Mutating a minibinder against a DUF6291 protein

The target is a DUF6291 domain-containing protein from Eubacteriales.

Target sequence: MRNEKKSFLIYFDNAPMINGLPPEQRGWLFSALLDYGSRVSRENLTSETALSLYPQLDSQAQMVFRFIASTIDRDTQRWLQRQRAGEERRRTREGERPSSSAACSAQALQEQAERERLRRVLELSKGIQ

Starting binder sequence: SEDLEEVYRLFAEFLSEEEMKSLREVADPDALKAAFHFMVGRFARTAKNEEELKRGKEWVKKARKILRRLQ

Structure prediction before any mutation:
Amino acid sequence: MRNEKKSFLIYFDNAPMINGLPPEQRGWLFSALLDYGSRVSRENLTSETALSLYPQLDSQAQMVFRFIASTIDRDTQRWLQRQRAGEERRRTREGERPSSSAACSAQALQEQAERERLRRVLELSKGIQ
Amino acid sequence: SEDLEEVYRLFAEFLSEEEMKSLREVADPDALKAAFHFMVGRFARTAKNEEELKRGKEWVKKARKILRRLQ
């Protein structure tokens, strides 16, 4: 009911790699990523040790799996860190008091800055497509 | 080719050894373009400060130039 991640994100920049695969390999990849993503928050599993579980993936699909799994790993670690932080706040009385309007504003400013940084990096990539 | 080896060298700055092995094994120009787009997204999502963002932008400029020549 709560110490398991229920989902993971697939980002739009993954599309060229996925679309380079034959449809059958996309199907095997999708199943492999779902299986991997459901395990990685609960198990000591890495993308390298996990590939032996998915023998249907050809070499190109294994490449795509490695790249996407690295993103899943990073997002899962961030999720786990947030779960730990939330548990610590619930164990302390300070976590029950909403005095965080400044923190919310700082988060919003950081998100805006990150969005602007993303836009600038993506502008540099336009010349490849 | 010299351009091909240079672009692999650029990818190696940020990819793991296993990712680099896969990229070289596939040996496909379309895979390189797909990996380039992946790296742009990775830089945008993971840069923690201006220094890392600047490093990513410099990488993107170099890689784009070489990939255009390989087309």

All structures and outcomes here are computed predictions about the binding interface, not measurements.

What do E18S, F38Y and G41A do to the starting binder? Its Glu18 lies against the target's like-charged Glu48, Phe38 rests on target Met17 and Phe67, and Gly41 grazes target Asp13. This design is expected to be a much weaker binder, so the start remains the parent, the design on which mutations are made. No reliable complex emerges. Added bulk at 38 or 41 may crowd the interface.

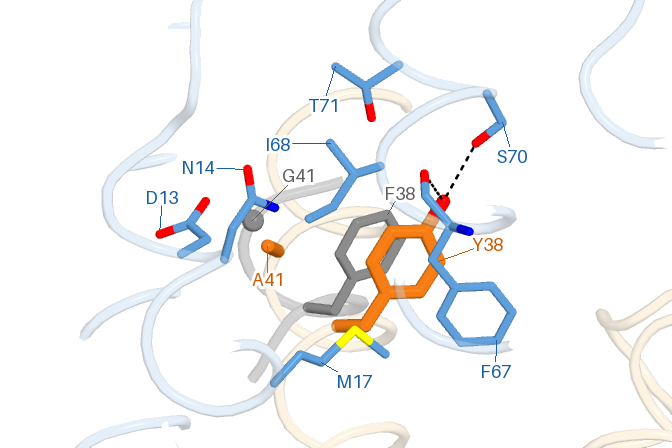
F38Y and G41A near target Asp13, Met17 and Phe67, with old side chains gray, new ones orange and target residues blue. Dashes in these pictures mark polar contacts in a single prediction; some don't hold up in repeat predictions, and the text doesn't count them.

What if E18S comes with S22G and A44G? The binder's Ser22, in helix 2, touches target Met63 and hydrogen-bonds to Arg66, while its Ala44, in helix 3, meets target Leu118 and Val121. The result is expected to be a stronger binder and becomes the parent. Ser18 hydrogen-bonds to target Ser47 and Arg66, the glycines make only light contact, and binder Lys21 gains a salt bridge to target Glu48. Trading repulsion for attraction there plausibly helps, though no mutation is tested alone.

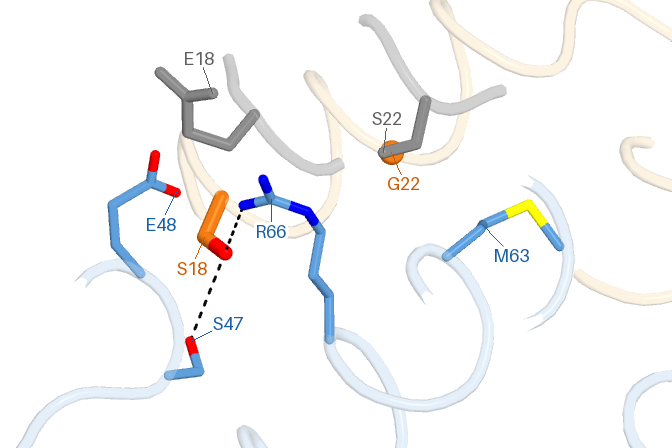
E18S and S22G beside target Ser47, Glu48, Met63 and Arg66.

How do L15A and R45K fare? The binder's loop residue Leu15 leans on target Phe67, and its Arg45, in helix 3, lies on target Tyr11 and pairs with Asp13. A stronger binder is expected, and both mutations carry forward. Ala15 has no lasting contact, while Lys45 keeps both partners and adds a backbone hydrogen bond to target Arg78. Binder Leu23 now reaches target Met63, so helix 2 may settle more comfortably.

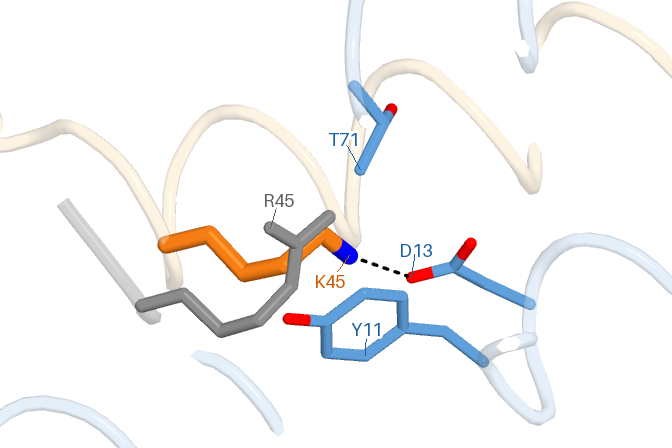
R45K with target Tyr11, Asp13 and Thr71.

What follows from F38D and K45F? Binder Phe38 sits against target Met17, Phe67 and Ile68, and Lys45 holds the salt bridge to target Asp13. The design is expected to be a far weaker binder than the parent. It cannot be placed on the target with confidence. Both swaps look mismatched, putting a charge into a hydrophobic patch and removing the partner of an acid.

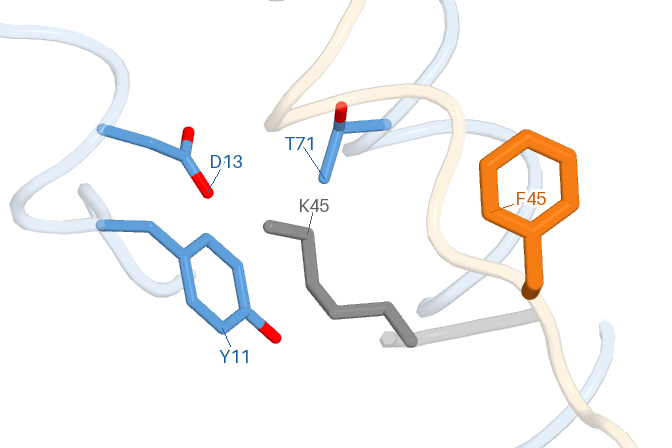
K45F overlaid on the parent's pose, near target Tyr11, Asp13 and Thr71.

What about G22V with V60F? Binder Gly22 only brushes target Met63 and Arg66, as Val60, in helix 4, does target Leu124. This pair is expected to give a much weaker binder. With no dependable pose the cause is uncertain, but a branched valine may not fit where helix 2 passes close to the target.

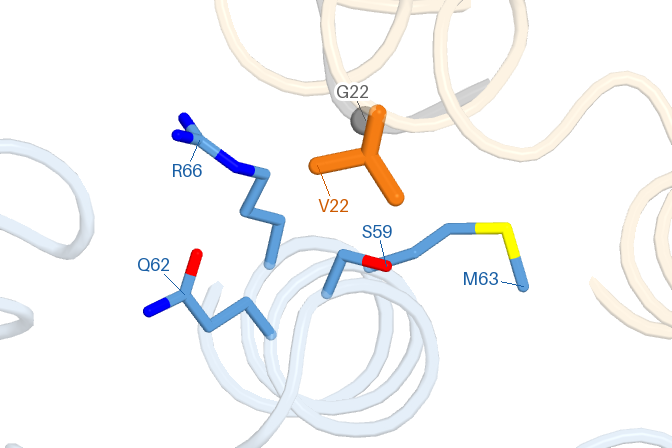
G22V overlaid on the parent's pose, near target Met63 and Arg66.

How does the parent respond to A35V and K45R? Its Ala35, in helix 3, touches target Met17 and Phe67, and its Lys45 contacts target Tyr11, Asp13 and Arg78. The design is expected to be a stronger binder and takes over as parent. Val35 adds target Met63 to alanine's contacts, while Arg45 keeps target Tyr11 and Asp13 but gives up the Arg78 bond. Fuller hydrophobic packing is a likely contributor, since both lysine and arginine at 45 appear in improved designs.

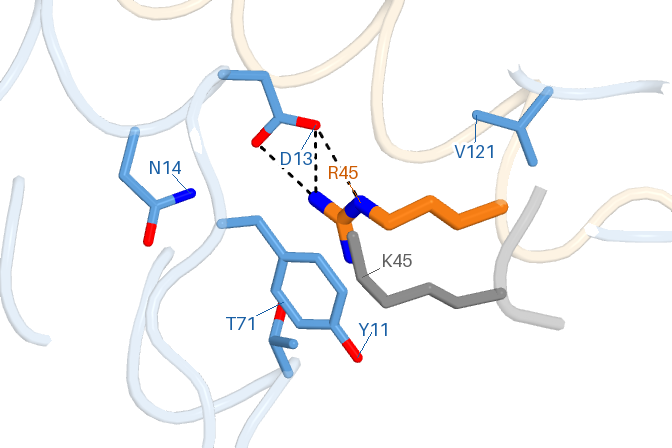
K45R beside target Tyr11, Asp13 and Asn14.

What happens with E19D and R45H? Binder Glu19 lies along target Phe67 and hydrogen-bonds to Ser70, and binder Arg45 pairs with target Asp13. A far weaker binder is expected. No trustworthy complex is predicted. Both replacements are shorter and may fall short of their partners, and histidine is mostly uncharged at neutral pH.

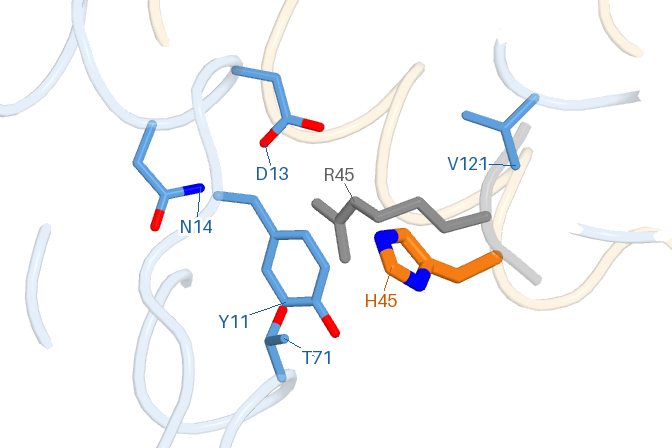
R45H overlaid on the parent's pose, near target Tyr11 and Asp13.

Where do E25K, R45A and K48H lead? The binder's Glu25 and Lys48 have no stable contact, whereas its Arg45 engages target Tyr11 and Asp13. This design is expected to be a weaker binder. Ala45 offers only a backbone hydrogen bond to target Arg117, His48 skims target Arg120, and Lys25 stays free. The missing salt bridge probably matters, and binder Arg42 and Thr46 also let go of target Ser70 and Arg74.

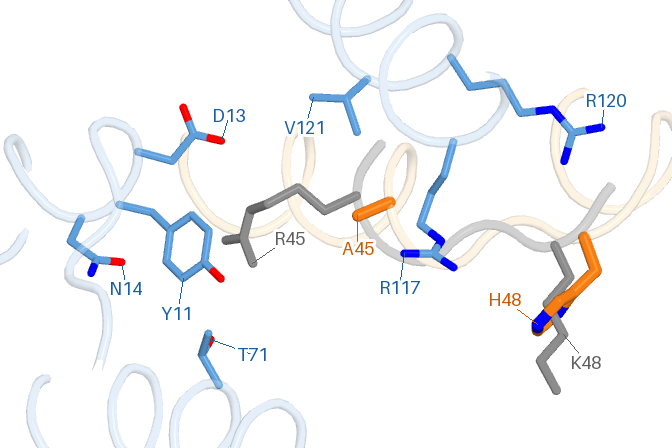
R45A and K48H with target Tyr11, Asp13, Arg117 and Arg120.

What is the effect of E19K, N49D and E50Q? Binder Glu19 contacts target Phe67 and Ser70, loop residue Asn49 has no regular partner, and Glu50 just reaches target Arg120. The combination is expected to be a much weaker binder. Lys19 keeps the same partners, and neither Asp49 nor Gln50 holds a contact, but the binder shifts, parting its His37 from target Asp13 and its Thr46 from target Arg74. Reversing a charge near target Arg66 could be responsible.

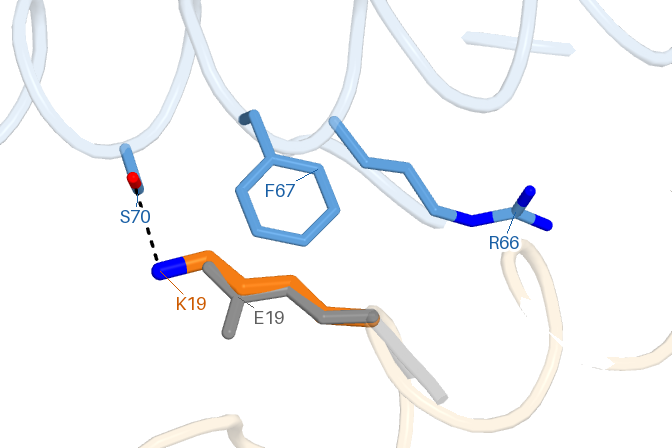
E19K near target Arg66, Phe67 and Ser70, with the parent overlaid on the new pose.

What do E25Q, L53H and R64D bring? Binder Glu25 has no steady partner, while Leu53 and Arg64, in helix 4, lightly touch target Arg120 and Ile128, respectively. The design is expected to be about as strong a binder as the parent, which stays. Gln25 grazes target Ser59 and Gln62, and the other two lose contact. These peripheral positions seem to contribute little.

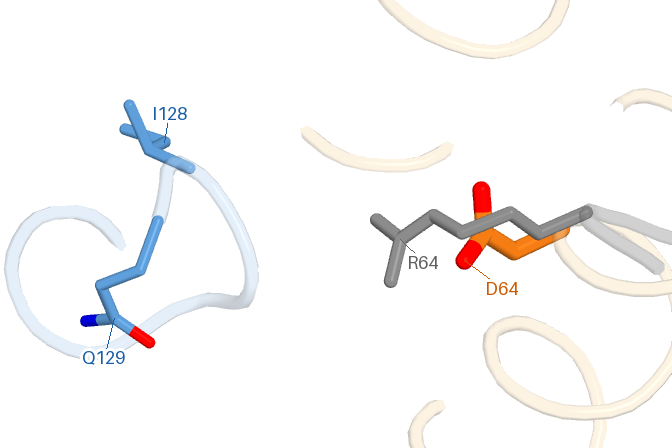
R64D near target Ile128 and Gln129.

How do G22Y, L23F and G44H play out? Binder Gly22 skims target Met63 and Arg66, Leu23 nestles against target Met63 and Phe67, and Gly44 skims target Arg117 and Val121. The expectation is a far weaker binder. It finds no convincing position on the target. Three new rings may hold the helices away from the surface, though their shares cannot be separated.

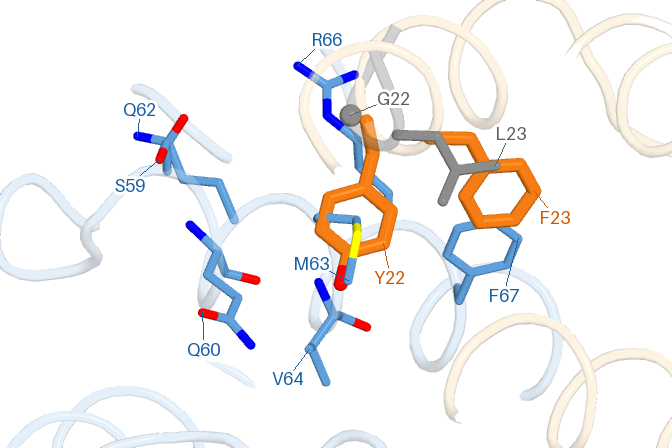
G22Y and L23F overlaid on the parent's pose, near target Met63, Arg66 and Phe67.

What comes of S18R and F38W? The binder's Ser18 hydrogen-bonds to target Arg66 through side chain and backbone, and its Phe38 fits against target Asn14, Met17 and Phe67. This design is expected to be a much weaker binder. Arg18 loses those bonds and brings a positive charge toward target Arg66. Trp38 additionally reaches target Tyr11, Asp13 and Thr71, but touching more residues may reflect crowding rather than a good fit.

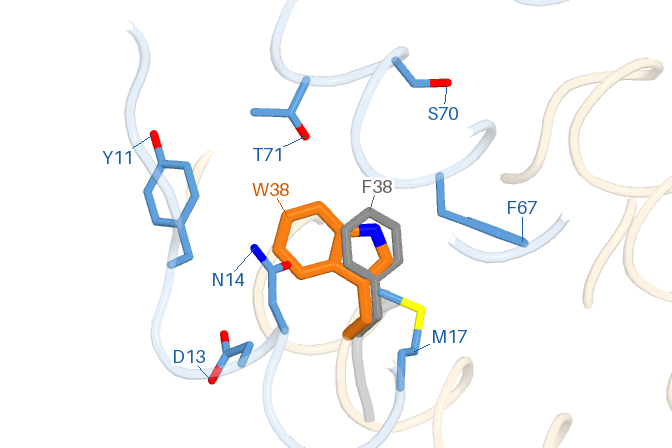
F38W among target Tyr11, Asp13, Met17, Phe67 and Thr71.

What of F43V together with V60F? In the current parent, neither Phe43 nor Val60 touches the target consistently. The outcome is expected to be a weaker binder. The replacements make no lasting contact either, so direct interactions do not explain it. Altered packing within the binder might, as its Lys21 stops leaning on target Arg66 and its Arg42 releases target Ser70.

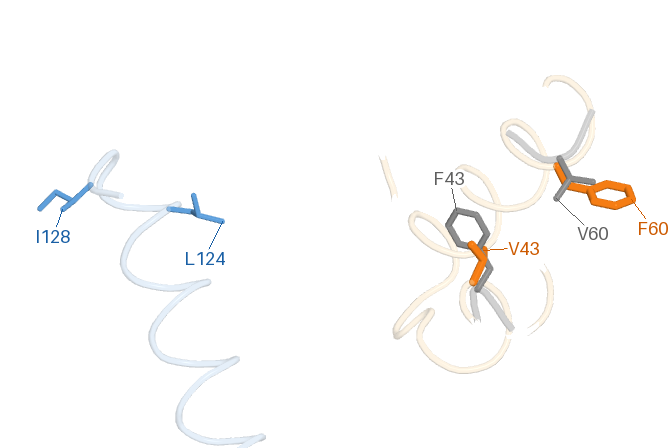
V60F and F43V with target Leu124 and Ile128.

How does a design with K21R, F38Y and T46I compare? Binder Lys21 pairs with target Glu48, Phe38 contacts target Asn14, Met17 and Phe67, and Thr46 rests on target Arg74. It is expected to be a similarly strong binder, and the parent is kept. Arg21 and Ile46 keep their predecessors' partners. Tyr38 hydrogen-bonds to target Thr71 and the Phe67 backbone, perhaps just repaying the cost of burying a hydroxyl. Tyrosine can evidently fit here, which casts suspicion on G41A in the first design.

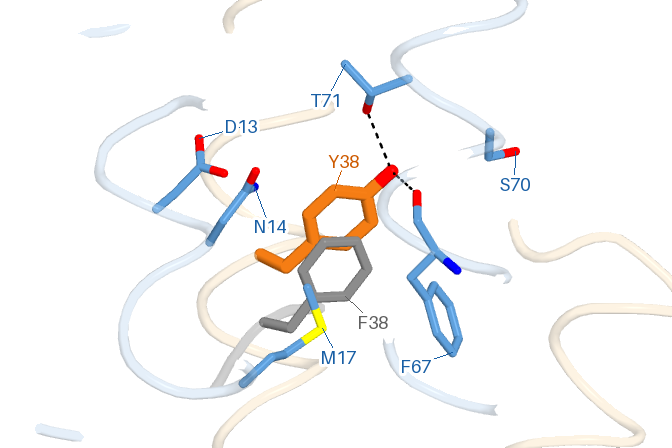
F38Y beside target Met17, Phe67 and Thr71.

What do R45Y and K48L do? Binder Arg45 lies on target Tyr11 and forms a salt bridge with Asp13, while binder Lys48, in a loop, has no regular partner. This design is expected to be a much weaker binder. Tyr45 rests against target Tyr11 and Leu118, and Leu48 just reaches target Arg117. The ring's packing apparently cannot replace the charge pairing, and binder Arg42 also loses its bond to target Ser70.

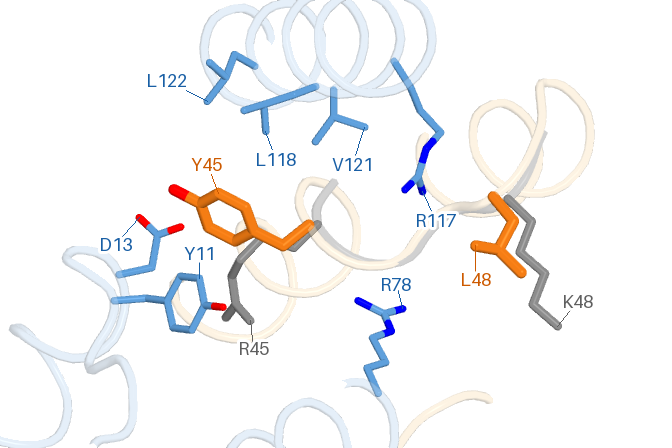
R45Y and K48L with target Tyr11, Asp13, Arg117 and Leu118.

What results from E19Q and R64K? Binder Glu19 meets target Phe67 and Ser70, and Arg64 brushes target Ile128. Binding is expected to be essentially unchanged, so neither mutation is adopted. Gln19 retains both partners, suggesting that this position needs no negative charge. Lys64 hydrogen-bonds to the backbone of target Leu124 and Lys126, a gain possibly offset by losses elsewhere, such as binder Arg42's bond to target Ser70.

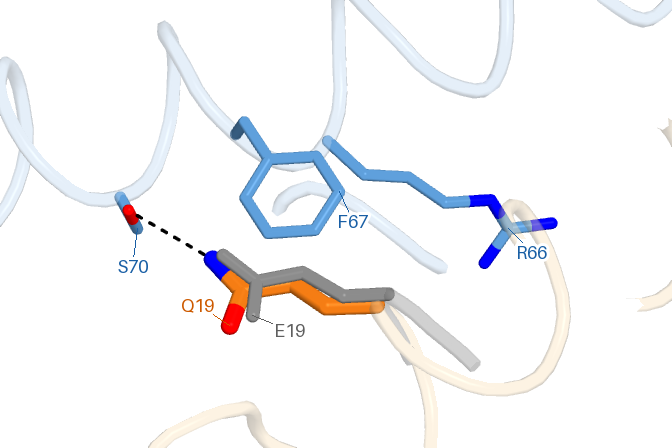
E19Q beside target Arg66, Phe67 and Ser70.

How do S18W, K21W and A47D affect the parent? Its Ser18 hydrogen-bonds to target Arg66, its Lys21 pairs with target Glu48, and its loop residue Ala47 grazes target Arg117. A far weaker binder is expected. Trp18 lies across target Ser47, Glu48 and Arg66 but keeps only the backbone hydrogen bond, and Trp21 forfeits the salt bridge. Asp47 gains one with target Arg120, yet the binder shifts, bringing its Arg42 near the like-charged target Arg74. The bulky tryptophans may push helix 2 out of place.

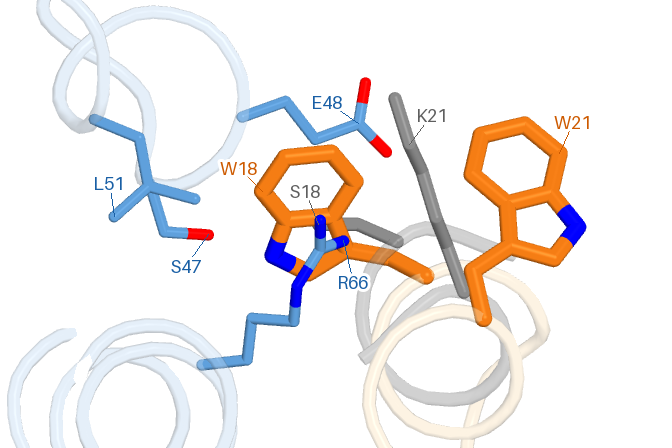
S18W and K21W near target Ser47, Glu48, Leu51 and Arg66.

What happens with E19V, L23F and G41S? Binder Glu19 contacts target Phe67 and Ser70, Leu23 sits against target Met63 and Phe67, and Gly41 lightly touches target Asp13 and Val121. The design is expected to be a much weaker binder. No reliable arrangement of the two proteins emerges. Valine's side chain cannot hydrogen-bond to target Ser70, and the larger residues at 23 and 41 may lack room.

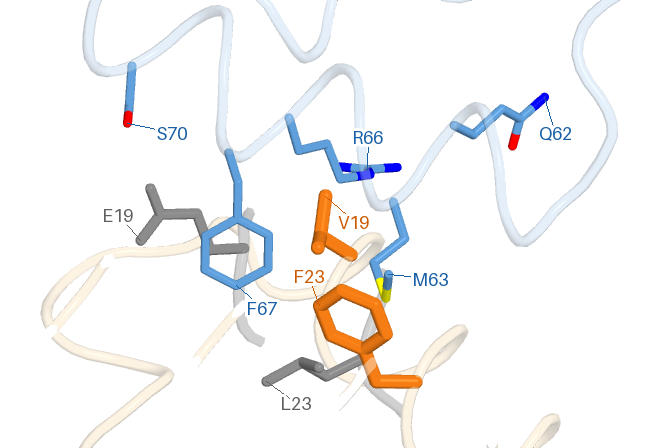
E19V and L23F overlaid on the parent's pose, near target Met63, Phe67 and Ser70.

The best design overall is the one made by A35V and K45R. It differs from the start by L15A, E18S, S22G, A35V and A44G, with Arg45 restored. Its interface is confidently predicted, and it is expected to be a far stronger binder than the start.

Final binder sequence: SEDLEEVYRLFAEFASESEMKGLREVADPDALKAVFHFMVGRFGRTAKNEEELKRGKEWVKKARKILRRLQ

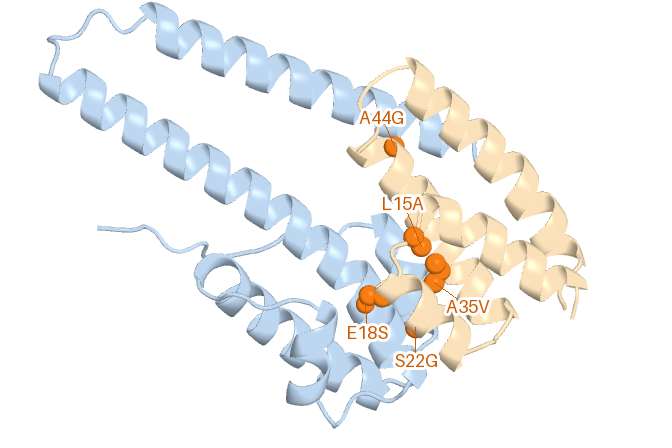
The final complex, with the target pale blue, the binder pale orange and side chains that differ from the start as orange spheres.

The predictions favor a binder that covers the hydrophobic patch of target Met17, Met63 and Phe67 with closely fitting side chains: leucine at 23, valine at 35, and phenylalanine or tyrosine at 38. Around that patch they favor arginine or lysine at binder position 45 for target Asp13, a positive charge at 21 for target Glu48, a small hydrogen-bonding serine at 18 for target Arg66, and glutamate or glutamine at 19 for target Ser70. Binder positions 22, 41 and 44 appear best kept very small, while 25, 53 and 64 tolerate the changes tried.

Although the mutations come in groups, which leaves individual blame uncertain, the predictions argue against removing the binder's charge at 45, placing aspartate or tryptophan at 38, putting a positive charge at 18 or 19, or adding bulk where helices 2 and 3 run close to the target.